# Swapping residues in a nanobody against ribosomal protein bS20

The starting design is a 125-residue nanobody that sits against a largely helical, positively charged face of small ribosomal subunit protein bS20 from Myxococcia. All structures and binding effects described here are computed, not measured.

Target sequence: MATHKQALKRHRQSVGRAERNNYYKATMRTYIKAARLDLANGDKDAAGESVARVSRYLDRVASRGVIPKLRASRVKSRLNKALAAL

Starting design: QVQLVESGGGSVQAGGSLRLSCAASGQTPFIDIMGWFRQAPGKEREGVAALSTSDGSTYYADSVKGRFTVSLDNAKNTVYLQMNSLKPEDTALYYCAADDIQFDDTLDPSNYDYWGQGTQVTVSA

Predicted complex (target, then binder):
């Protein structure tokens, strides 16, 4: 038997969770784009740092369940393969 | 950077077929998912179909299941949308989209960062 107050509380909590998940998604995209740019430029030092940064972030968001661990691994593998080719 | 170029749009009568193509160029090895979206006048952009580049999994809107098929040619970095049994309500501007990471809501346009300019599909009664 949910009251109006309990329904409003659940709504506020779901909005907060959605905003946090959107933040993780936006940050993942930003870090991946920076790594892709560094890799395209052939800057080994910058790409090493940006690939490491996004790799750590992917591990963190996968551990929080924002994305599956297997998907995080596939993205890291693509970036590391490109880094090794420089 | 990734560039997406759609082609294959046009006009057909109801019951007809069209095949859309979306050629990706640039840093394509990093693309994790590709999708097709459409927008009819006065409506929001909606997901039609998507394909994971890593395992080939496909996703379809209920309104197109059994009529549309999404596929990928890895050698050409080209995704296709085969549209059969077309209906007037399929009339829309069709967009190709891609992203570096697949999220669970594969038909949500907010989960895609790269977009083509679109190709018009018109289905007359």
């Amino acid at each position: 038997m949910a009251t109006h107050k309990q329904a409003l509380k659940r709504h506020r909590q779901s909005v907060g969770r959605a905003e946090r998940n959107n933040y993780y998604k936006a940050t993942m995209r930003t870090y991946i784009k920076a790594a892709r740019l560094d890799l395209a430029n052939g800057d080994k030092d910058a790409a090493g740092e940006s690939v490491a940064r996004v790799s750590r972030y992917l591990d963190r968001v996968a551990s929080r369940g924002v994305i599956p661990k297997l998907r995080a691994s596939r993205v890291k593998s693509r970036l590391n393969k490109a880094l090794a080719a420089l | 950077q990734v560039q997406l170029v759609e082609s294959g749009g046009g006009s057909v009568q109801a019951g007809g077929s069209l095949r859309l193509s979306c050629a990706a160029s640039g840093q394509t090895p990093f693309i994790d998912i590709m999708g097709w979206f459409r927008q009819a006048p006065g409506k929001e952009r909606e997901g039609v179909a998507a394909l994971s580049t890593s395992d080939g999994s496909t996703y379809y809107a209920d309104s197109v299941k059994g009529r549309f098929t999404v596929s990928l040619d890895n050698a050409k970095n080209t995704v296709y949308l085969q549209m059969n049994s077309l209906k007037p309500e399929d009339t829309a501007l069709y967009y190709c989209a891609a992203d570096d990471i697949q999220f669970d809501d594969t038909l949500d346009p907010s989960n895609y960062d790269y977009w083509g300019q679109g190709t018009q599909v018109t289905v007359s009664a």

Numbering runs sequentially along each chain, without an antibody scheme. In the binder's CDR1 loop, Phe30 rests among target side chains including Leu39 and Leu79, while Asp32 pairs with target Arg78. CDR2 reaches target Arg74, and CDR3 spreads across target Lys25, Arg29, Arg36, Ile67 and Arg71. Each mutant is made from, and compared with, the best design so far, called the reference.

## Ile101Val

Q: Binder Ile101, in CDR3, lies against target Ile67, Arg71 and Val75. What happens when it is shortened to valine?

A: The mutant ranks better and becomes the reference. Val101 touches target Met28 in place of the old partners. The smaller hydrophobic side chain may let the loop settle more comfortably.

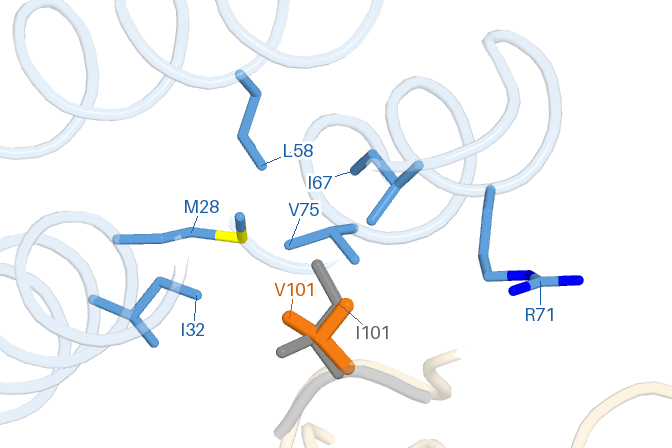
Ile101Val, with the old side chain gray, the new one orange, and target residues including Met28, Ile67 and Val75 blue. Each close-up shows one of several predicted models, with close polar atoms joined by dashes; the description keeps to bonds found in a majority of the models.

## Phe30Tyr

Q: Binder Phe30 nestles among target Arg36, Leu39, Arg78, Leu79 and Ala82. What does tyrosine's extra hydroxyl do?

A: Predicted affinity is far lower, so Phe30 stays. The mutant cannot be placed reliably on the target. A plausible reason is that this partly hydrophobic pocket offers the hydroxyl neither room nor a suitable partner.

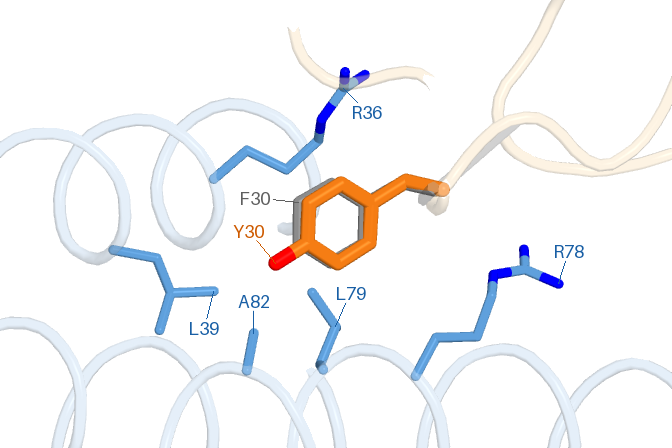
Phe30Tyr with target Arg36, Leu39, Arg78, Leu79 and Ala82.

## Ser110Val

Q: Binder Ser110, in CDR3, hydrogen-bonds to target Arg29 through its backbone. How does valine fare here?

A: The swap is predicted to be harmless but brings no gain, and it is not kept. The bond survives, as a backbone contact can when the side chain changes. Binder Gln1 also gains a hydrogen bond to the backbone of target Lys33, without evident benefit.

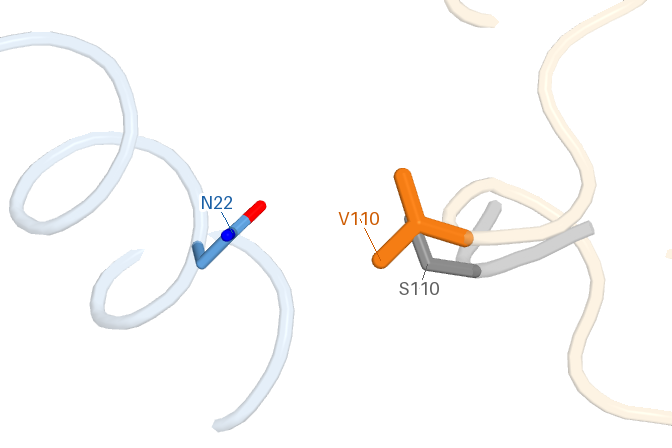
Ser110Val with target Asn22.

## Phe103Tyr

Q: Binder Phe103, in CDR3, leans on target Lys25, Met28 and Ile67. What follows from making it tyrosine?

A: The modelled interaction gets stronger, and Tyr103 is carried forward. The ring keeps target Lys25 and Ile67 but leaves Met28, while binder Val101 shifts from target Met28 to Ile67. A hydroxyl may suit the polar surroundings of a lysine, though no new hydrogen bond explains the gain.

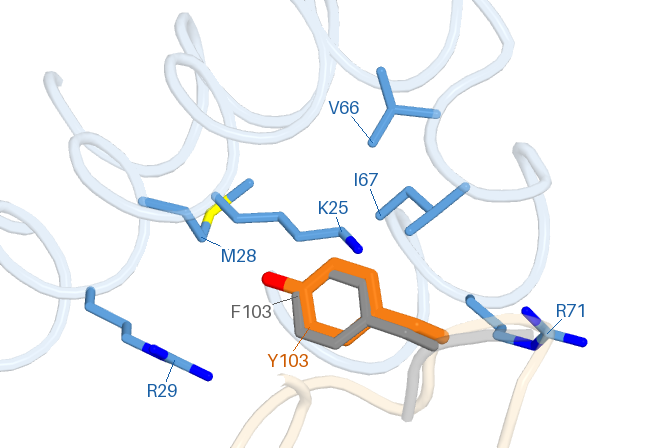
Phe103Tyr with target residues including Lys25, Met28 and Ile67.

## Pro29Glu and Gln102Glu

Q: Binder Pro29, in CDR1, only grazes target Arg78. Binder Gln102, in CDR3, rests on target Arg71 and bonds to it through the backbone. What if both become glutamate?

A: Predicted affinity is higher, and both swaps join the reference. Glu102 keeps the old contacts and adds salt bridges to target Arg71 and Arg74, while Glu29 stays peripheral. Binder Tyr103 picks up target Met28, and binder Ser54 loses its hydrogen bond to target Arg74. Charge pairing plausibly helps, but neither swap is tested alone.

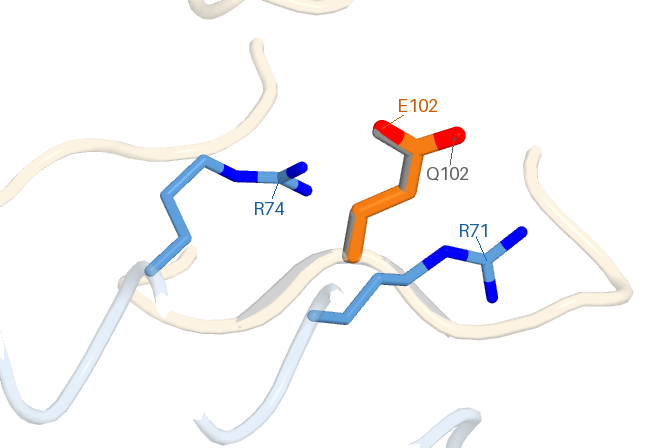
Gln102Glu with target Arg71 and Arg74.

## Ser110Tyr and Asp113Thr

Q: In CDR3, binder Ser110 now just brushes target Arg29, while binder Asp113 lies against that arginine and pairs with target Lys33. How do tyrosine and threonine, respectively, compare?

A: Together they are predicted to be helpful, and both are kept. Tyr110 covers target Asn22 and Lys25, hydrogen-bonds to the Asn22 backbone, and uses its own backbone to bond to target Arg29. Thr113 touches and hydrogen-bonds to that arginine, and binder Asn111 settles against target Lys25.

The Lys33 salt bridge goes, as do binder Asp99's bridge to target Arg29 and binder Tyr103's contact with target Met28. The added surface and hydrogen bonds may outweigh these losses, though the credit cannot be divided.

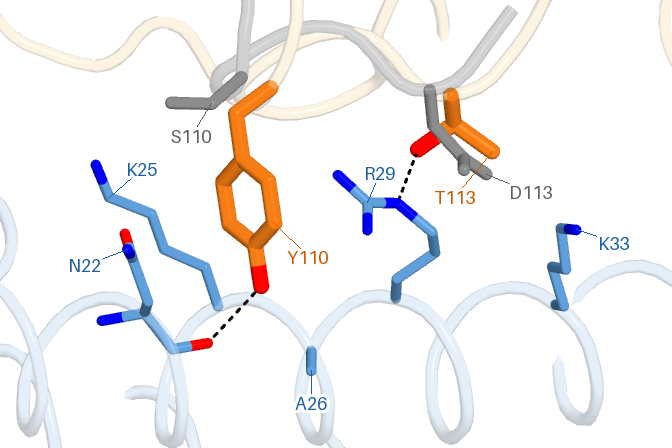
Ser110Tyr and Asp113Thr with target Asn22, Lys25, Ala26, Arg29 and Lys33.

## Ile31Leu

Q: Binder Ile31, in CDR1, makes only glancing contact with target Arg36 and Arg78. Does its isomer leucine change anything?

A: The mutant ranks about the same, and Ile31 stays. Leu31 is equally marginal to the interface, and binder Asn111 no longer rests against target Lys25. The position seems to accept either hydrophobic shape.

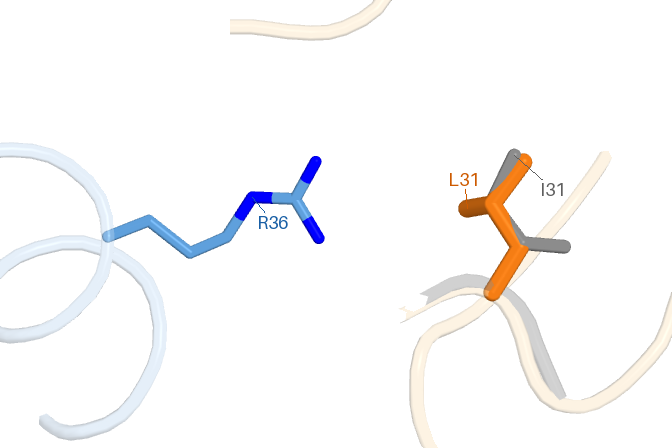
Ile31Leu with target Arg36.

## Ile31Asp

Q: What if binder Ile31, at the fringe of target Arg36 and Arg78, becomes a negatively charged aspartate?

A: The modelled interaction gets far weaker, and the swap is dropped. No dependable binding arrangement emerges. Isoleucine may support the shape of CDR1 in a way that a short, charged side chain cannot, even with arginines nearby.

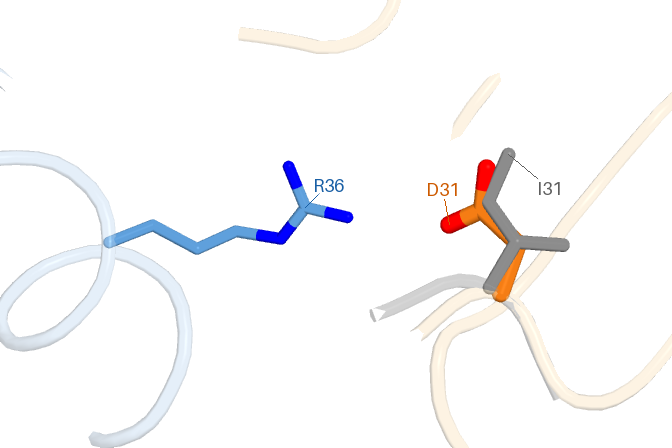
Ile31Asp, laid onto the earlier design's pose, with target Arg36.

## Gln27Tyr and Asp32Glu

Q: In CDR1, binder Gln27 lies along target Arg36, with hydrogen bonds involving each residue's backbone. Binder Asp32 pairs with target Arg74 and Arg78 and rests on the latter. What do tyrosine at 27 and glutamate at 32 bring?

A: This mutant ranks far worse, leaving the reference unchanged. Its position on the target is uncertain. Tyrosine may disrupt glutamine's hydrogen bonding, or the longer acid may overshoot its partners; either or both could be responsible.

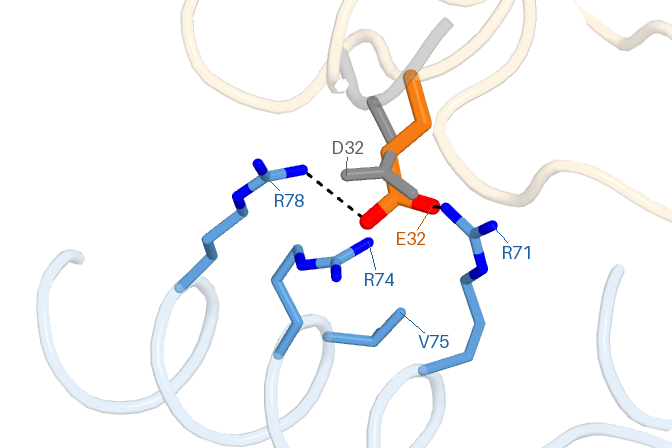
Asp32Glu with target Arg71, Arg74, Val75 and Arg78.

## Ile31Glu and Ser54Ile

Q: Binder Ile31 skims target Arg36 and Arg78, and binder Ser54, in CDR2, touches target Arg74. What is the effect of glutamate at 31 with isoleucine at 54?

A: The pair is predicted to be very harmful and is discarded. There is no trustworthy pose to inspect. The result echoes Ile31Asp, suggesting that an acid is unwelcome there, although extra bulk at 54 could also contribute.

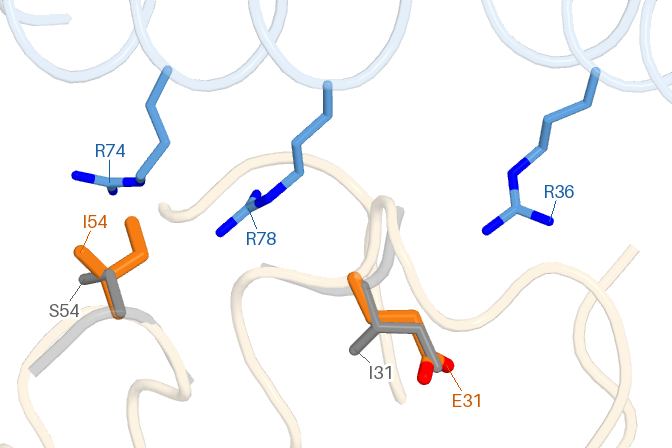
Ser54Ile and Ile31Glu, laid onto the earlier design's pose, with target Arg36, Arg74 and Arg78.

## Asp100Ala

Q: Binder Asp100, in CDR3, touches target Ile32 and forms a salt bridge with target Arg36. How does alanine do in its place?

A: Predicted affinity is much lower, and Asp100 is retained. Ala100 still reaches target Ile32, but the salt bridge is gone. Binder Gln1 also comes off target Arg36, and binder Phe30 off target Leu39. The aspartate may hold the arginine in a position that suits the surrounding contacts.

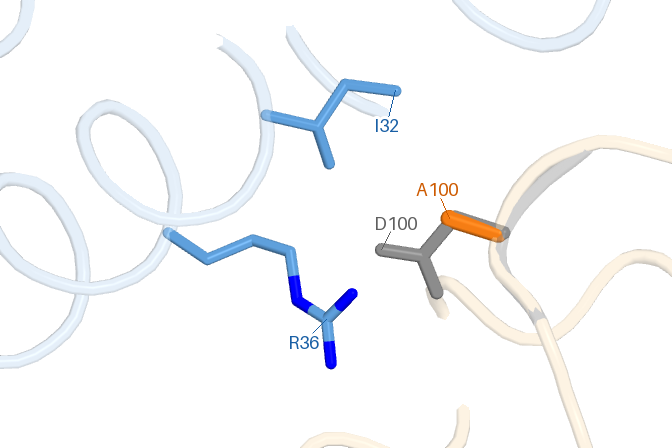
Asp100Ala with target Ile32 and Arg36.

## Tyr103Leu and Thr113Ser

Q: Binder Tyr103 spans target Lys25 and Ile67, while binder Thr113 touches and hydrogen-bonds to target Arg29. What happens with the smaller leucine and serine?

A: The modelled interaction gets weaker, so neither is kept. Leu103 reaches only target Lys25, whereas Ser113 preserves threonine's contacts. Binder Tyr110 also loses its bond to the backbone of target Asn22. Removing the ring from Ile67 is a plausible cause, but the swaps are not separated.

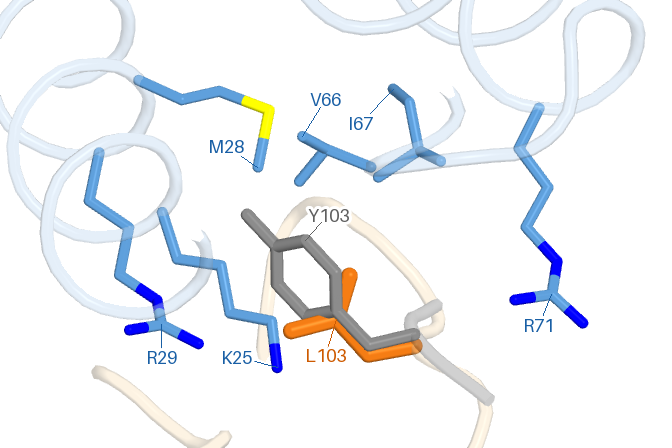
Tyr103Leu with target residues including Lys25, Met28 and Ile67.

## Ser54Arg and Tyr110Ser

Q: Binder Ser54 sits against target Arg74, and binder Tyr110 engages target Asn22, Lys25 and Arg29. What if 54 becomes arginine and 110 returns to serine?

A: The mutant ranks much worse and is set aside. Arg54 still touches target Arg74 but brings positive charge close to target Arg71, and Ser110 keeps only the backbone bond to target Arg29. Binder Asp32 and Asn111 lose their snug fit against target Arg78 and Lys25, respectively.

New backbone bonds from binder Glu29 and Ile31 to target Arg78 do not compensate, nor does binder Tyr103 reaching target Met28. Charge repulsion and the missing ring could both matter.

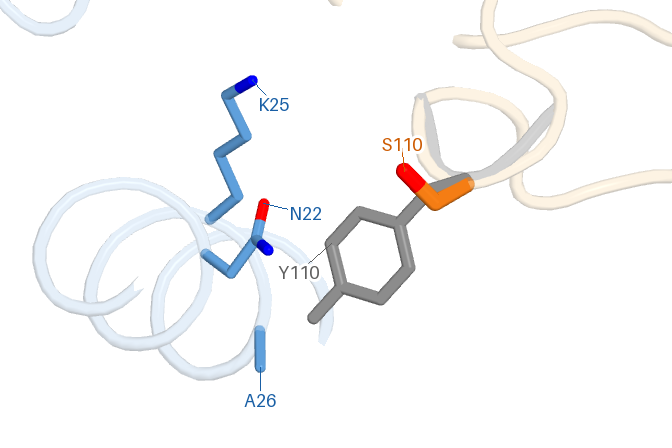
Tyr110Ser with target Asn22, Lys25 and Ala26.

## Thr113Ile

Q: Binder Thr113 rests on target Arg29 and hydrogen-bonds to it. How does isoleucine, also branched but nonpolar, compare?

A: The swap is predicted to be harmful, and Thr113 remains. Ile113 touches the arginine without the hydrogen bond. Elsewhere, binder Gln27 gains a bond to target Arg36 and binder Asn111 eases off target Lys25. A polar oxygen probably suits this charged neighbour better than extra hydrocarbon.

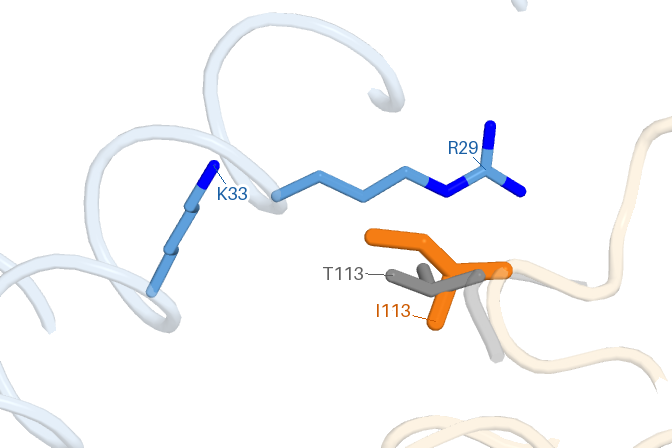
Thr113Ile with target Arg29 and Lys33.

## Asp32Pro

Q: Binder Asp32 forms salt bridges with target Arg74 and Arg78. What does proline do at this CDR1 position?

A: The modelled interaction gets much weaker, and the reference stands. The prediction settles on no reliable placement. Proline removes the negative charge and constrains the backbone, and either change could unseat the loop.

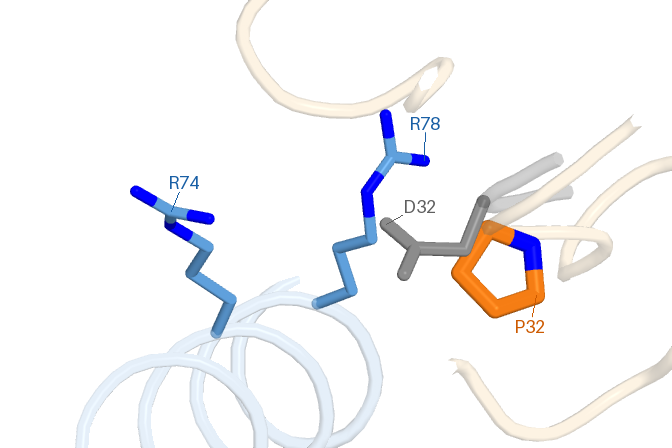
Asp32Pro with target Arg74 and Arg78.

## Asp100Glu

Q: Binder Asp100 contacts target Ile32 and pairs with target Arg36. What about glutamate, with the same charge and a longer reach?

A: Predicted affinity is far lower, so aspartate stays. Glu100 keeps those contacts and also lies against the arginine. Binder Gln27 gains a bond to target Arg36, and binder Tyr103 reaches target Met28. However, binder Gln1 loses target Lys33 and Arg36, and binder Asn111 fits less closely against target Lys25. These mixed changes do not explain so large a drop, though the extra length may strain the site.

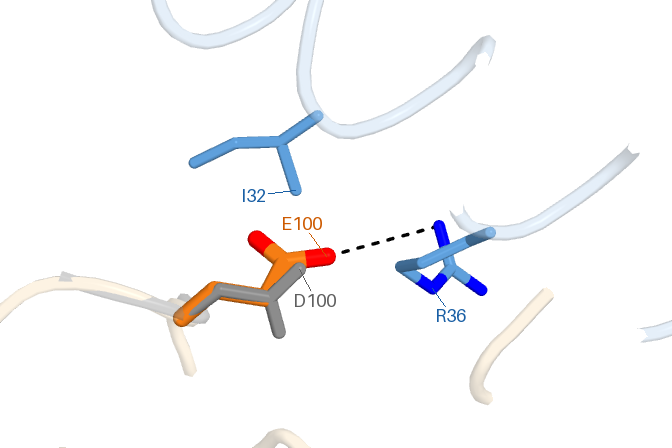
Asp100Glu with target Ile32 and Arg36.

## The final design and what this target wants

The best design carries Pro29Glu, Ile101Val, Gln102Glu, Phe103Tyr, Ser110Tyr and Asp113Thr. It ranks far better than the start, and its interface is predicted with confidence.

Final design: QVQLVESGGGSVQAGGSLRLSCAASGQTEFIDIMGWFRQAPGKEREGVAALSTSDGSTYYADSVKGRFTVSLDNAKNTVYLQMNSLKPEDTALYYCAADDVEYDDTLDPYNYTYWGQGTQVTVSA

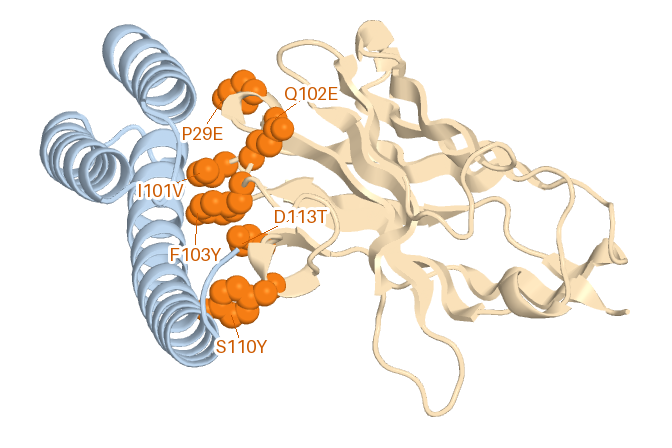
The final complex, with the target pale blue, the binder pale orange and side chains that differ from the start as orange spheres.

The predictions favor precisely placed acids on the binder: Asp32 facing target Arg74 and Arg78, Asp100 facing target Arg36, and Glu102 facing target Arg71. Charge alone is not enough, since glutamate cannot stand in at 100. Binder Asp104, Asn111 and Tyr114 supply further polar contacts but are untested.

Around these charges, the favored binder has phenylalanine at 30, isoleucine or leucine at 31, valine at 101 and tyrosine at 103. Tyrosine at 110 extends the interface to target Asn22, and threonine at 113 gives target Arg29 a hydroxyl partner. Support for binder Glu29, Glu102 and Tyr110 comes only from paired swaps.

The predictions argue against tyrosine at binder position 30, an acid at 31, proline at 32 and isoleucine at 113. Paired swaps also suggest caution about enlarging Gln27, Asp32 or Ser54, removing the rings at 103 or 110, and bringing positive charge near this arginine-rich surface.